# Designing an antibody against a Dabb family protein

A lone tryptophan sits on a strand of the target, a Dabb family protein from Oceanispirochaeta, in a site that also spans helices and loops. Structures and effects on binding are all computed from a model of the interface, and none is measured.

Target: MIKHVVMWTLKDKTKAEELKKAIDSMKGKISSLTDIECGINYNENADCDLVLISMHKTRQDLDAYQVDPIHKEVGVLIGGSVSSRHAVDFEY

Starting antibody Fv: VH: QVHLEESGGGLVKPGGSLRLSCVASGFTFSSYWMSWIRQAPGKGLEWLSYISSTGGVTSNADSMKGRFTISRDNARSSLYLQVHSLRVEDTAVYYCARNSEEFDFVFDLFGHWGQGTLVTVSS VL: QSALTQPPSASGTPGQRVTISCSGSSSNSGRVLMHWYQQLPGTAPKLLIYSNDFRHSGVPDRFSGSRSGTSASLAISGLRSEDEADYYCAAIDISLNQTVFGTGTKVTVL

Structure prediction before any mutation:
Amino acid sequence: MIKHVVMWTLKDKTKAEELKKAIDSMKGKISSLTDIECGINYNENADCDLVLISMHKTRQDLDAYQVDPIHKEVGVLIGGSVSSRHAVDFEY
Amino acid sequence: QVHLEESGGGLVKPGGSLRLSCVASGFTFSSYWMSWIRQAPGKGLEWLSYISSTGGVTSNADSMKGRFTISRDNARSSLYLQVHSLRVEDTAVYYCARNSEEFDFVFDLFGHWGQGTLVTVSS
Amino acid sequence: QSALTQPPSASGTPGQRVTISCSGSSSNSGRVLMHWYQQLPGTAPKLLIYSNDFRHSGVPDRFSGSRSGTSASLAISGLRSEDEADYYCAAIDISLNQTVFGTGTKVTVL
């Protein structure tokens, strides 16, 4: 099992709910995506504004998820909305 | 640092085949997705194919399906493009590129390029 | 096939600001995520700007990217003779599920 965790800072923090809705909309639509969760930061002193946590059965499934057209469509929206990105991938 | 060196180009007749190679150094090859891009003389850039770091996921441009096969050998830090049924319009410089580490949203991003190998298809 | 259109050329004198447009229908809902590559004469392309406005490592501050609607622009401020090159935009085409490059712009320093 693989967890893929991505944290972002947003160019416009008021867009967080729109971005969360777009990320959450992928749940159940991509066969290589086992589960996904998106959180909005509530702590004004934290380094990041938004987090994505996705789960995949294998590293190959994570790779397939990243190139899925549904993910790429959401990626165009997210990629234009962020000012920094940090990520970690790990087995559990 | 990062170095990519293509080889295997040359003159070939229409209908022929070539295997293009790209040897990588200065980075952990097995950690990066890789791509092939070509440029016909005096023309722009055309993406051809990418391959995942493990080789388990590949994609080809629709116009190249069935004629081009991307592969990799991580033990030799090498990327390959097998090209079949070559046509005059396949004449181009073929570039090996390392995809960026920027996953999720900029996946099709080519951060480092080799200097290319020329394929000439002519009778 | 791809509809990423750039002007074929642009020019300026040293010190001027030059802008290059890139337009096309390559994203959903009028959004665009544009990348820019520089190709100096006789060399391979190199990544310059990604995700509309991020500079790649080692790229000088005088190169900047921006987006407006489905269009993107590359700006070169303080134009120098070494900036004479071909410039290509690139983006994912969602319907083709593949990267497309723009038609290219040759920048000449006068």

Numbering is sequential along each chain. The parent sequence is the best design so far.

## 1. Positions 54, 56 and 104

Problem: What do heavy-chain T54W and G56S (CDR-H2) and D104W (CDR-H3) do together?

Solution: The variant is predicted to bind more tightly and becomes the parent sequence. Heavy-chain D104 gives up a salt bridge to target R85, which heavy-chain E101 takes over. The new W104 nestles among target W8, M26, L52, H71, V74, G75 and I78 and hydrogen-bonds to H71, suggesting a pocket suited to a large ring. Heavy-chain W54 reaches target R59 and S56 rests against Q60, so credit is shared.

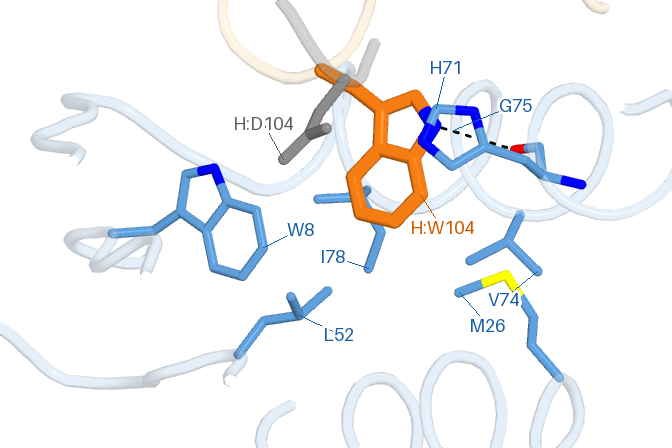
Heavy-chain D104W near W8, M26, L52 and H71, with the old side chain gray, the new orange and target residues blue. Throughout, dashed lines are the polar contacts of just the one model drawn; a bond that most other predictions lack is treated as absent in the text.

## 2. Positions 104, 54 and 97

Problem: How does heavy-chain W104Y fare with light-chain F54Q (CDR-L2) and N97S (CDR-L3)?

Solution: The calculation strongly disfavors it. Tyrosine keeps a hydrogen bond to target H71 but misses M26, L52 and V74, probably underfilling the pocket. Both light-chain positions keep their partners.

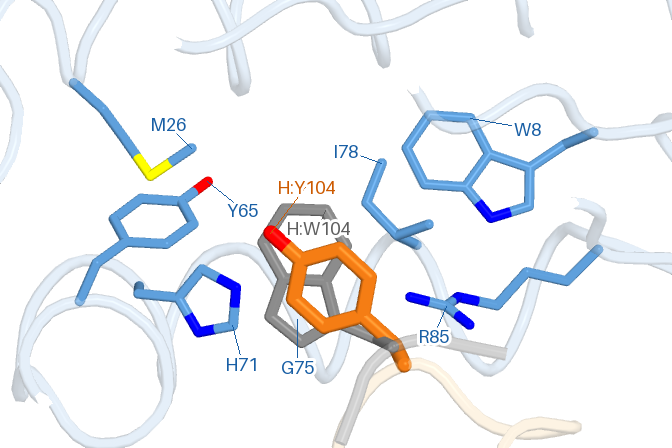
Heavy-chain W104Y near target W8, M26, H71 and I78.

## 3. Positions 102, 52 and 56

Problem: What follows from heavy-chain E102D (CDR-H3) with light-chain N52D and H56L (CDR-L2)?

Solution: The predicted effect is positive, and all three mutations join the parent sequence. Contacts do not explain why: heavy-chain 102 only grazes target R85 before and after, and neither light-chain position steadily touches the target.

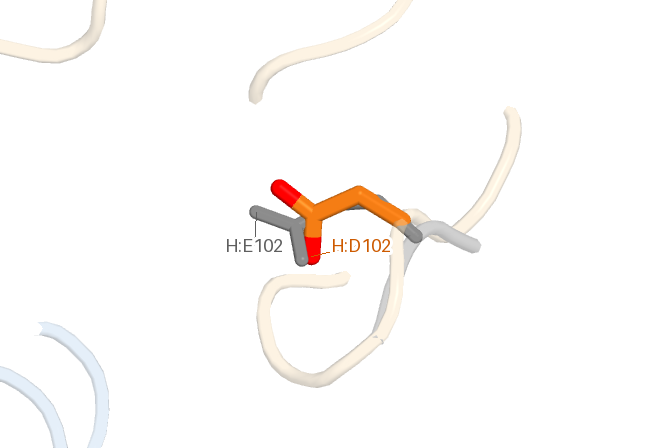
Heavy-chain E102D, with no target residue close enough to draw.

## 4. Positions 33, 103 and 106

Problem: What happens with heavy-chain W33I (CDR-H1), F103W and V106F (CDR-H3)?

Solution: Predicted binding is much weaker, and the pose shifts. Heavy-chain 103 loses its backbone hydrogen bond to target W8 and its packing along V82, S83 and S84. Heavy-chain I33 keeps target V67 but loses D63, while 106 trades Q66 for G79.

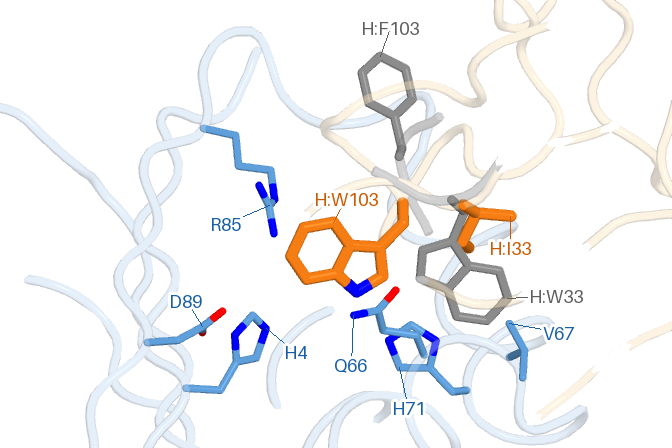
Heavy-chain F103W and W33I near target Q66, V67 and R85, with the old binder laid onto the new pose.

## 5. Positions 33, 104 and 96

Problem: Where do heavy-chain W33F and W104D lead, with light-chain L96K (CDR-L3)?

Solution: The predicted effect is strongly negative. Heavy-chain D104 pairs with target R85 and hydrogen-bonds to H4, apparently a poor exchange for the filled pocket. Heavy-chain F33 retains target D63 and V67, and light-chain 96 stays out of contact.

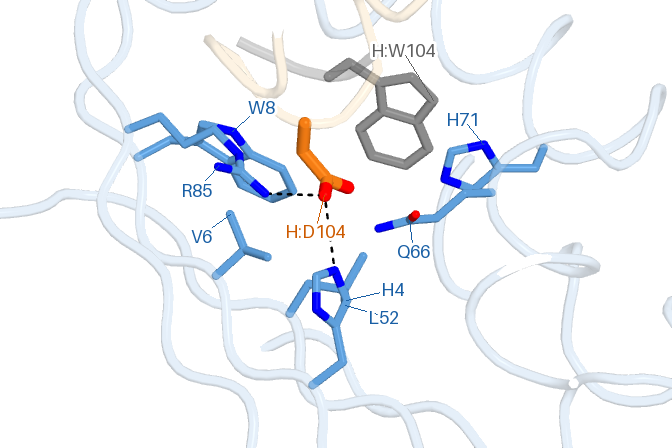
Heavy-chain W104D near target H4, W8, H71 and R85.

## 6. Positions 33, 103 and 96

Problem: What about heavy-chain W33F and F103S with light-chain L96R?

Solution: This variant is heavily disfavored by the calculation. Heavy-chain S103 has no stable contact, whereas phenylalanine lay along target V82 to S84 and may have positioned the backbone against W8. The other two positions show no change in contacts.

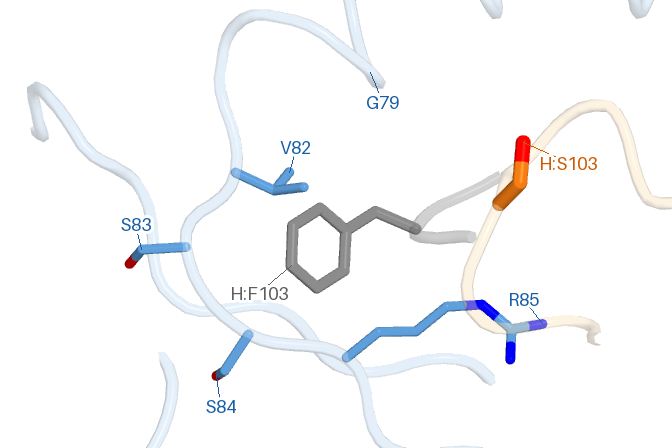
Heavy-chain F103S near target V82, S83, S84 and R85.

## 7. Positions 50, 102 and 107

Problem: How do heavy-chain Y50T (CDR-H2), D102Y and F107L (CDR-H3) combine?

Solution: The variant is predicted to bind far more weakly. Heavy-chain 50 and 107 both leave target V67, suggesting that this nonpolar helix residue suits aromatic cover. Heavy-chain Y102 finds no partner, and F103 loses its bond to target W8.

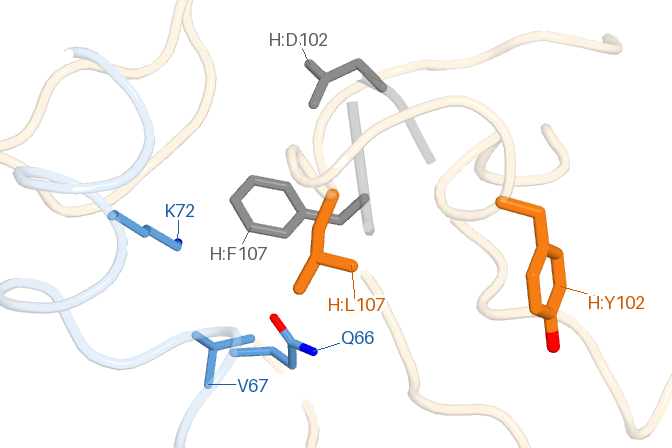
Heavy-chain F107L and D102Y near target Q66, V67 and K72.

## 8. Positions 54, 104 and 94

Problem: What comes of heavy-chain W54L and W104N with light-chain I94K (CDR-L3)?

Solution: Predicted binding falls sharply. Small, polar heavy-chain N104 merely brushes target W8, V82 and R85. Light-chain 94 swaps packing on target K72 and V76 for a salt bridge to E73, and heavy-chain L54 meets target R59, but these gains seem insufficient.

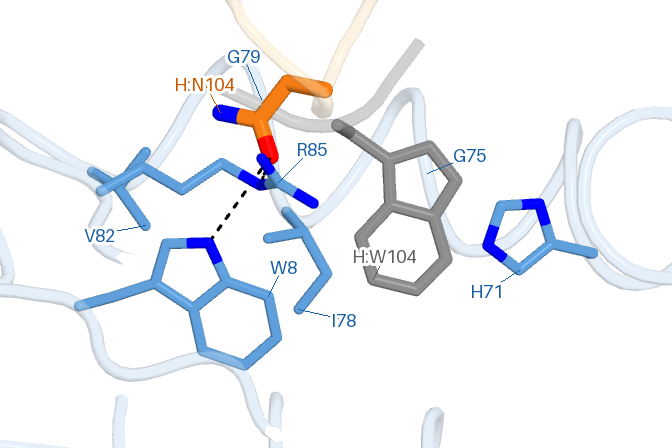
Heavy-chain W104N near target W8, H71, V82 and R85.

## 9. Positions 33, 101 and 102

Problem: What is the effect of heavy-chain W33M with E101N and D102R (CDR-H3)?

Solution: The calculation comes out firmly against it, and the pose moves. Heavy-chain M33 loses target D63 and scarcely reaches V67. Neutral heavy-chain N101 cannot keep the salt bridge to target R85, and W104 loses its bond to the H71 backbone.

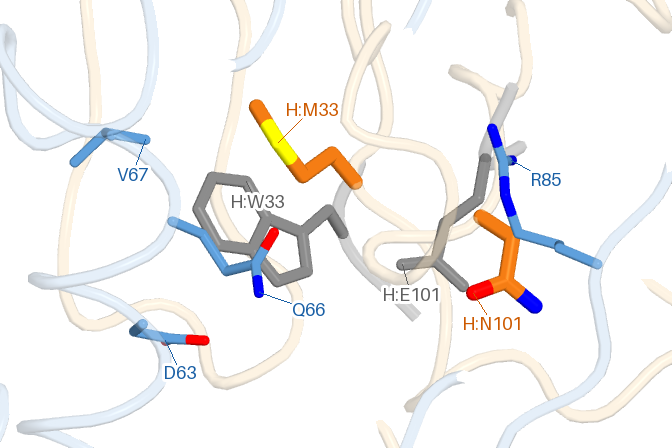
Heavy-chain W33M and E101N near target D63, V67 and R85.

## 10. Positions 53, 94 and 97

Problem: How does heavy-chain S53L (CDR-H2) do with light-chain I94R and N97H?

Solution: The predicted effect is very negative. In the parent sequence, both light-chain residues touch target K72, so an arginine there might be repelled. The variant's modelled pose is too uncertain to confirm this.

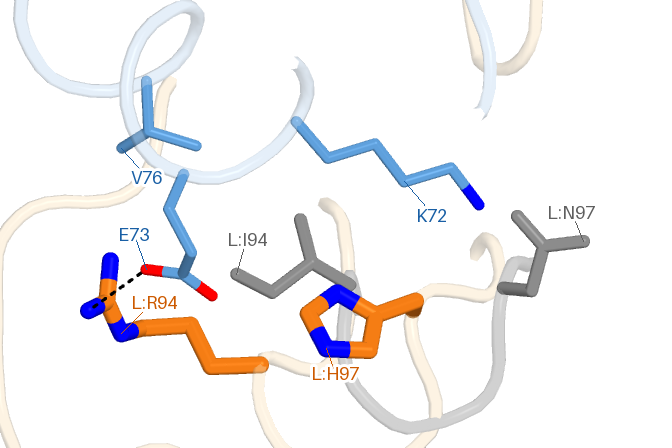
Light-chain I94R and N97H near target K72, E73 and V76.

## 11. Positions 101, 106 and 28

Problem: What do heavy-chain E101D and V106G do with light-chain N28S (CDR-L1)?

Solution: The variant is predicted to bind more weakly. Heavy-chain D101 keeps its charge but loses target R85, G106 hardly touches target Q66, and F103 leaves target W8, V82 and S83. New hydrogen bonds from light-chain S28 to target E73 apparently do not compensate.

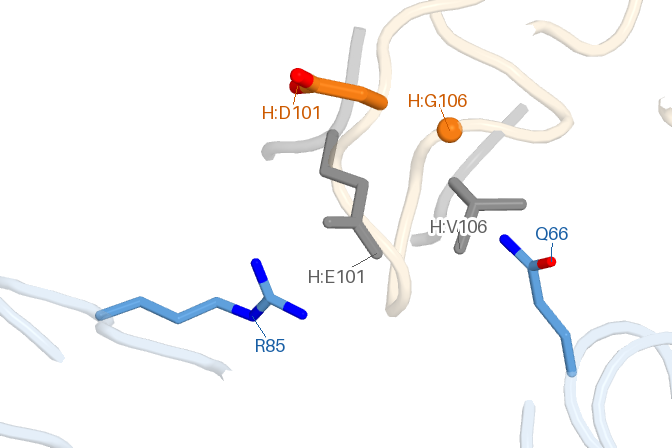
Heavy-chain V106G and E101D near target Q66 and R85.

## 12. Positions 101, 107 and 32

Problem: What results from heavy-chain E101I and F107Y with light-chain V32Y (CDR-L1)?

Solution: The calculation favors this variant, which becomes the parent sequence. Heavy-chain I101 lies against target R85 in place of the salt bridge, so contact may matter more than charge here. Heavy-chain Y107 keeps target V67 but releases K72, which gains a hydrogen bond from the backbone of light-chain I94. Light-chain Y32 makes no steady contact, and no single mutation can be credited.

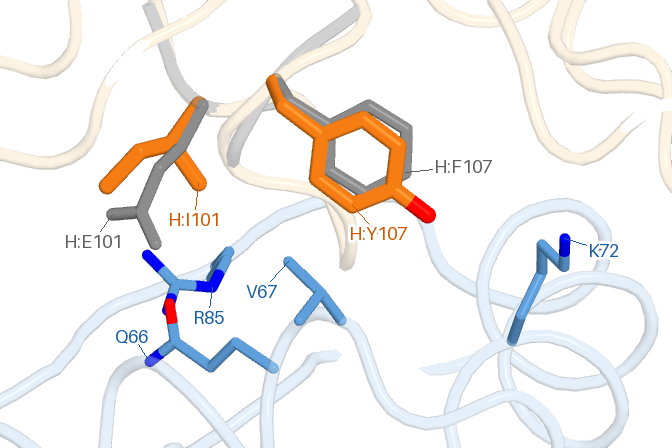
Heavy-chain F107Y and E101I near target V67, K72 and R85.

## 13. Positions 103, 105 and 54

Problem: How do heavy-chain F103Y and F105K (CDR-H3) fare with light-chain F54T?

Solution: Much weaker binding is predicted. Heavy-chain 103 moves its backbone bond from target W8 to R85, and K105 abandons target K72 and G75, perhaps through charge repulsion. Light-chain T54 loses target S83 and only skims K11.

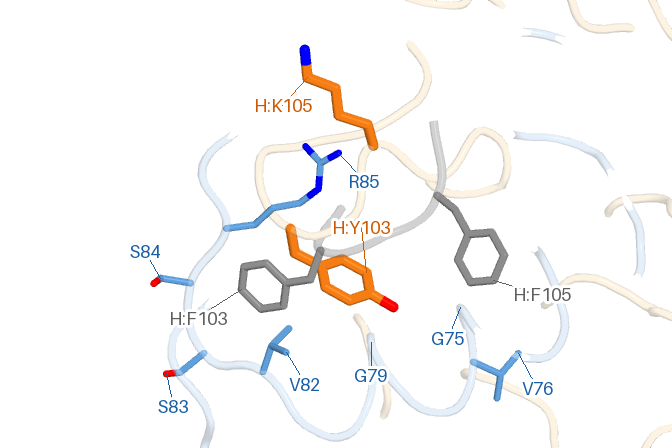
Heavy-chain F103Y and F105K near target G75, V82, S83 and R85.

## 14. Positions 104, 107 and 94

Problem: What happens with heavy-chain W104I and Y107M plus light-chain I94V?

Solution: The combination is strongly disfavored by the calculation. Heavy-chain I104 touches target W8, G75 and I78 but cannot hydrogen-bond to H71 through its side chain, suggesting that being nonpolar is not enough. Heavy-chain M107 still covers target V67, while light-chain 94 slips from target K72 to E73.

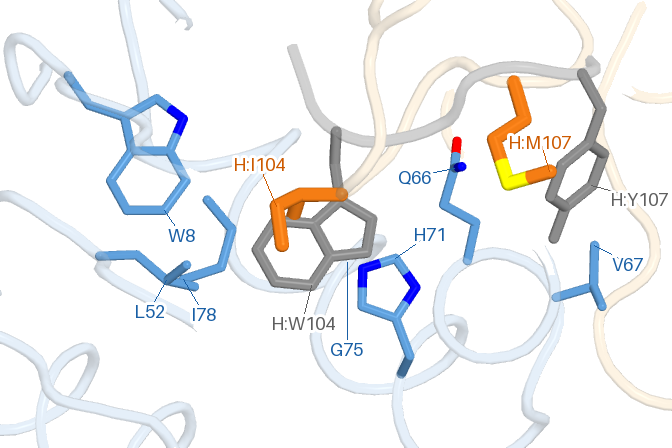
Heavy-chain W104I and Y107M near target W8, V67, H71 and I78.

## 15. Positions 101, 104 and 105

Problem: What do heavy-chain I101P, W104D and F105Y do together?

Solution: The predicted effect is large and negative. Heavy-chain D104 again leaves the pocket for target R85, which P101 no longer touches. Heavy-chain Y105 hydrogen-bonds to the target backbone at G75 and G79, but F103 loses target W8, V82 and S83.

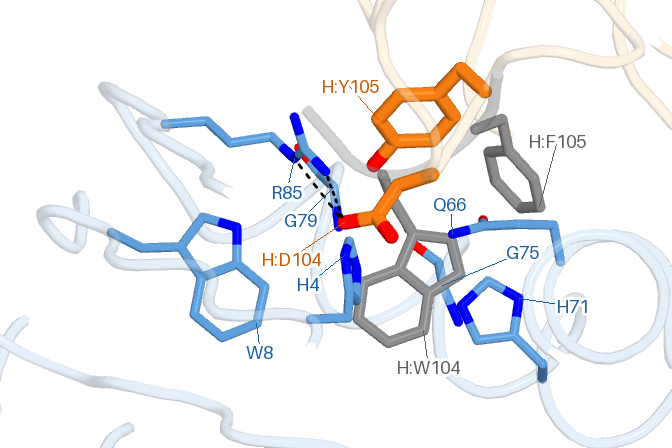
Heavy-chain W104D and F105Y near target W8, G75, G79 and R85.

## What this target wants

Variant 12 is best overall, with a confidently modelled interface and far tighter predicted binding than the start. It carries heavy-chain T54W, G56S, E101I, E102D, D104W and F107Y, and light-chain V32Y, N52D and H56L.

Final design: VH: QVHLEESGGGLVKPGGSLRLSCVASGFTFSSYWMSWIRQAPGKGLEWLSYISSWGSVTSNADSMKGRFTISRDNARSSLYLQVHSLRVEDTAVYYCARNSIDFWFVYDLFGHWGQGTLVTVSS VL: QSALTQPPSASGTPGQRVTISCSGSSSNSGRYLMHWYQQLPGTAPKLLIYSDDFRLSGVPDRFSGSRSGTSASLAISGLRSEDEADYYCAAIDISLNQTVFGTGTKVTVL

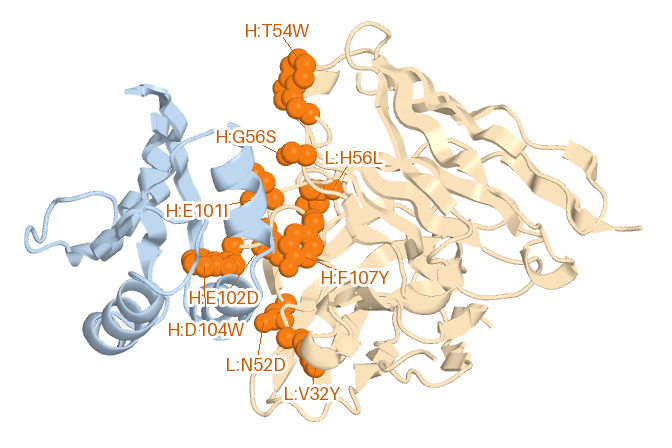
The final complex, with the target pale blue, the binder pale orange and changed side chains as orange spheres.

Mutations always came in groups, so each preference is an inference. Above all, the predictions favor tryptophan at heavy-chain 104, filling the pocket by target W8 and bonding to H71. They also favor heavy-chain F103 along target V82 to S84, F105 against K72 and G75, I101 against R85, and aromatics at 33, 50 and 107 around V67, with tryptophan at 33. On the light chain, they favor I94 and N97 at target K72, and F54 by K11 and S83.

They disfavor smaller residues at heavy-chain 104, any tested replacement of F103, positive charge at light-chain 94 or heavy-chain 105, and trading pocket packing for a salt bridge.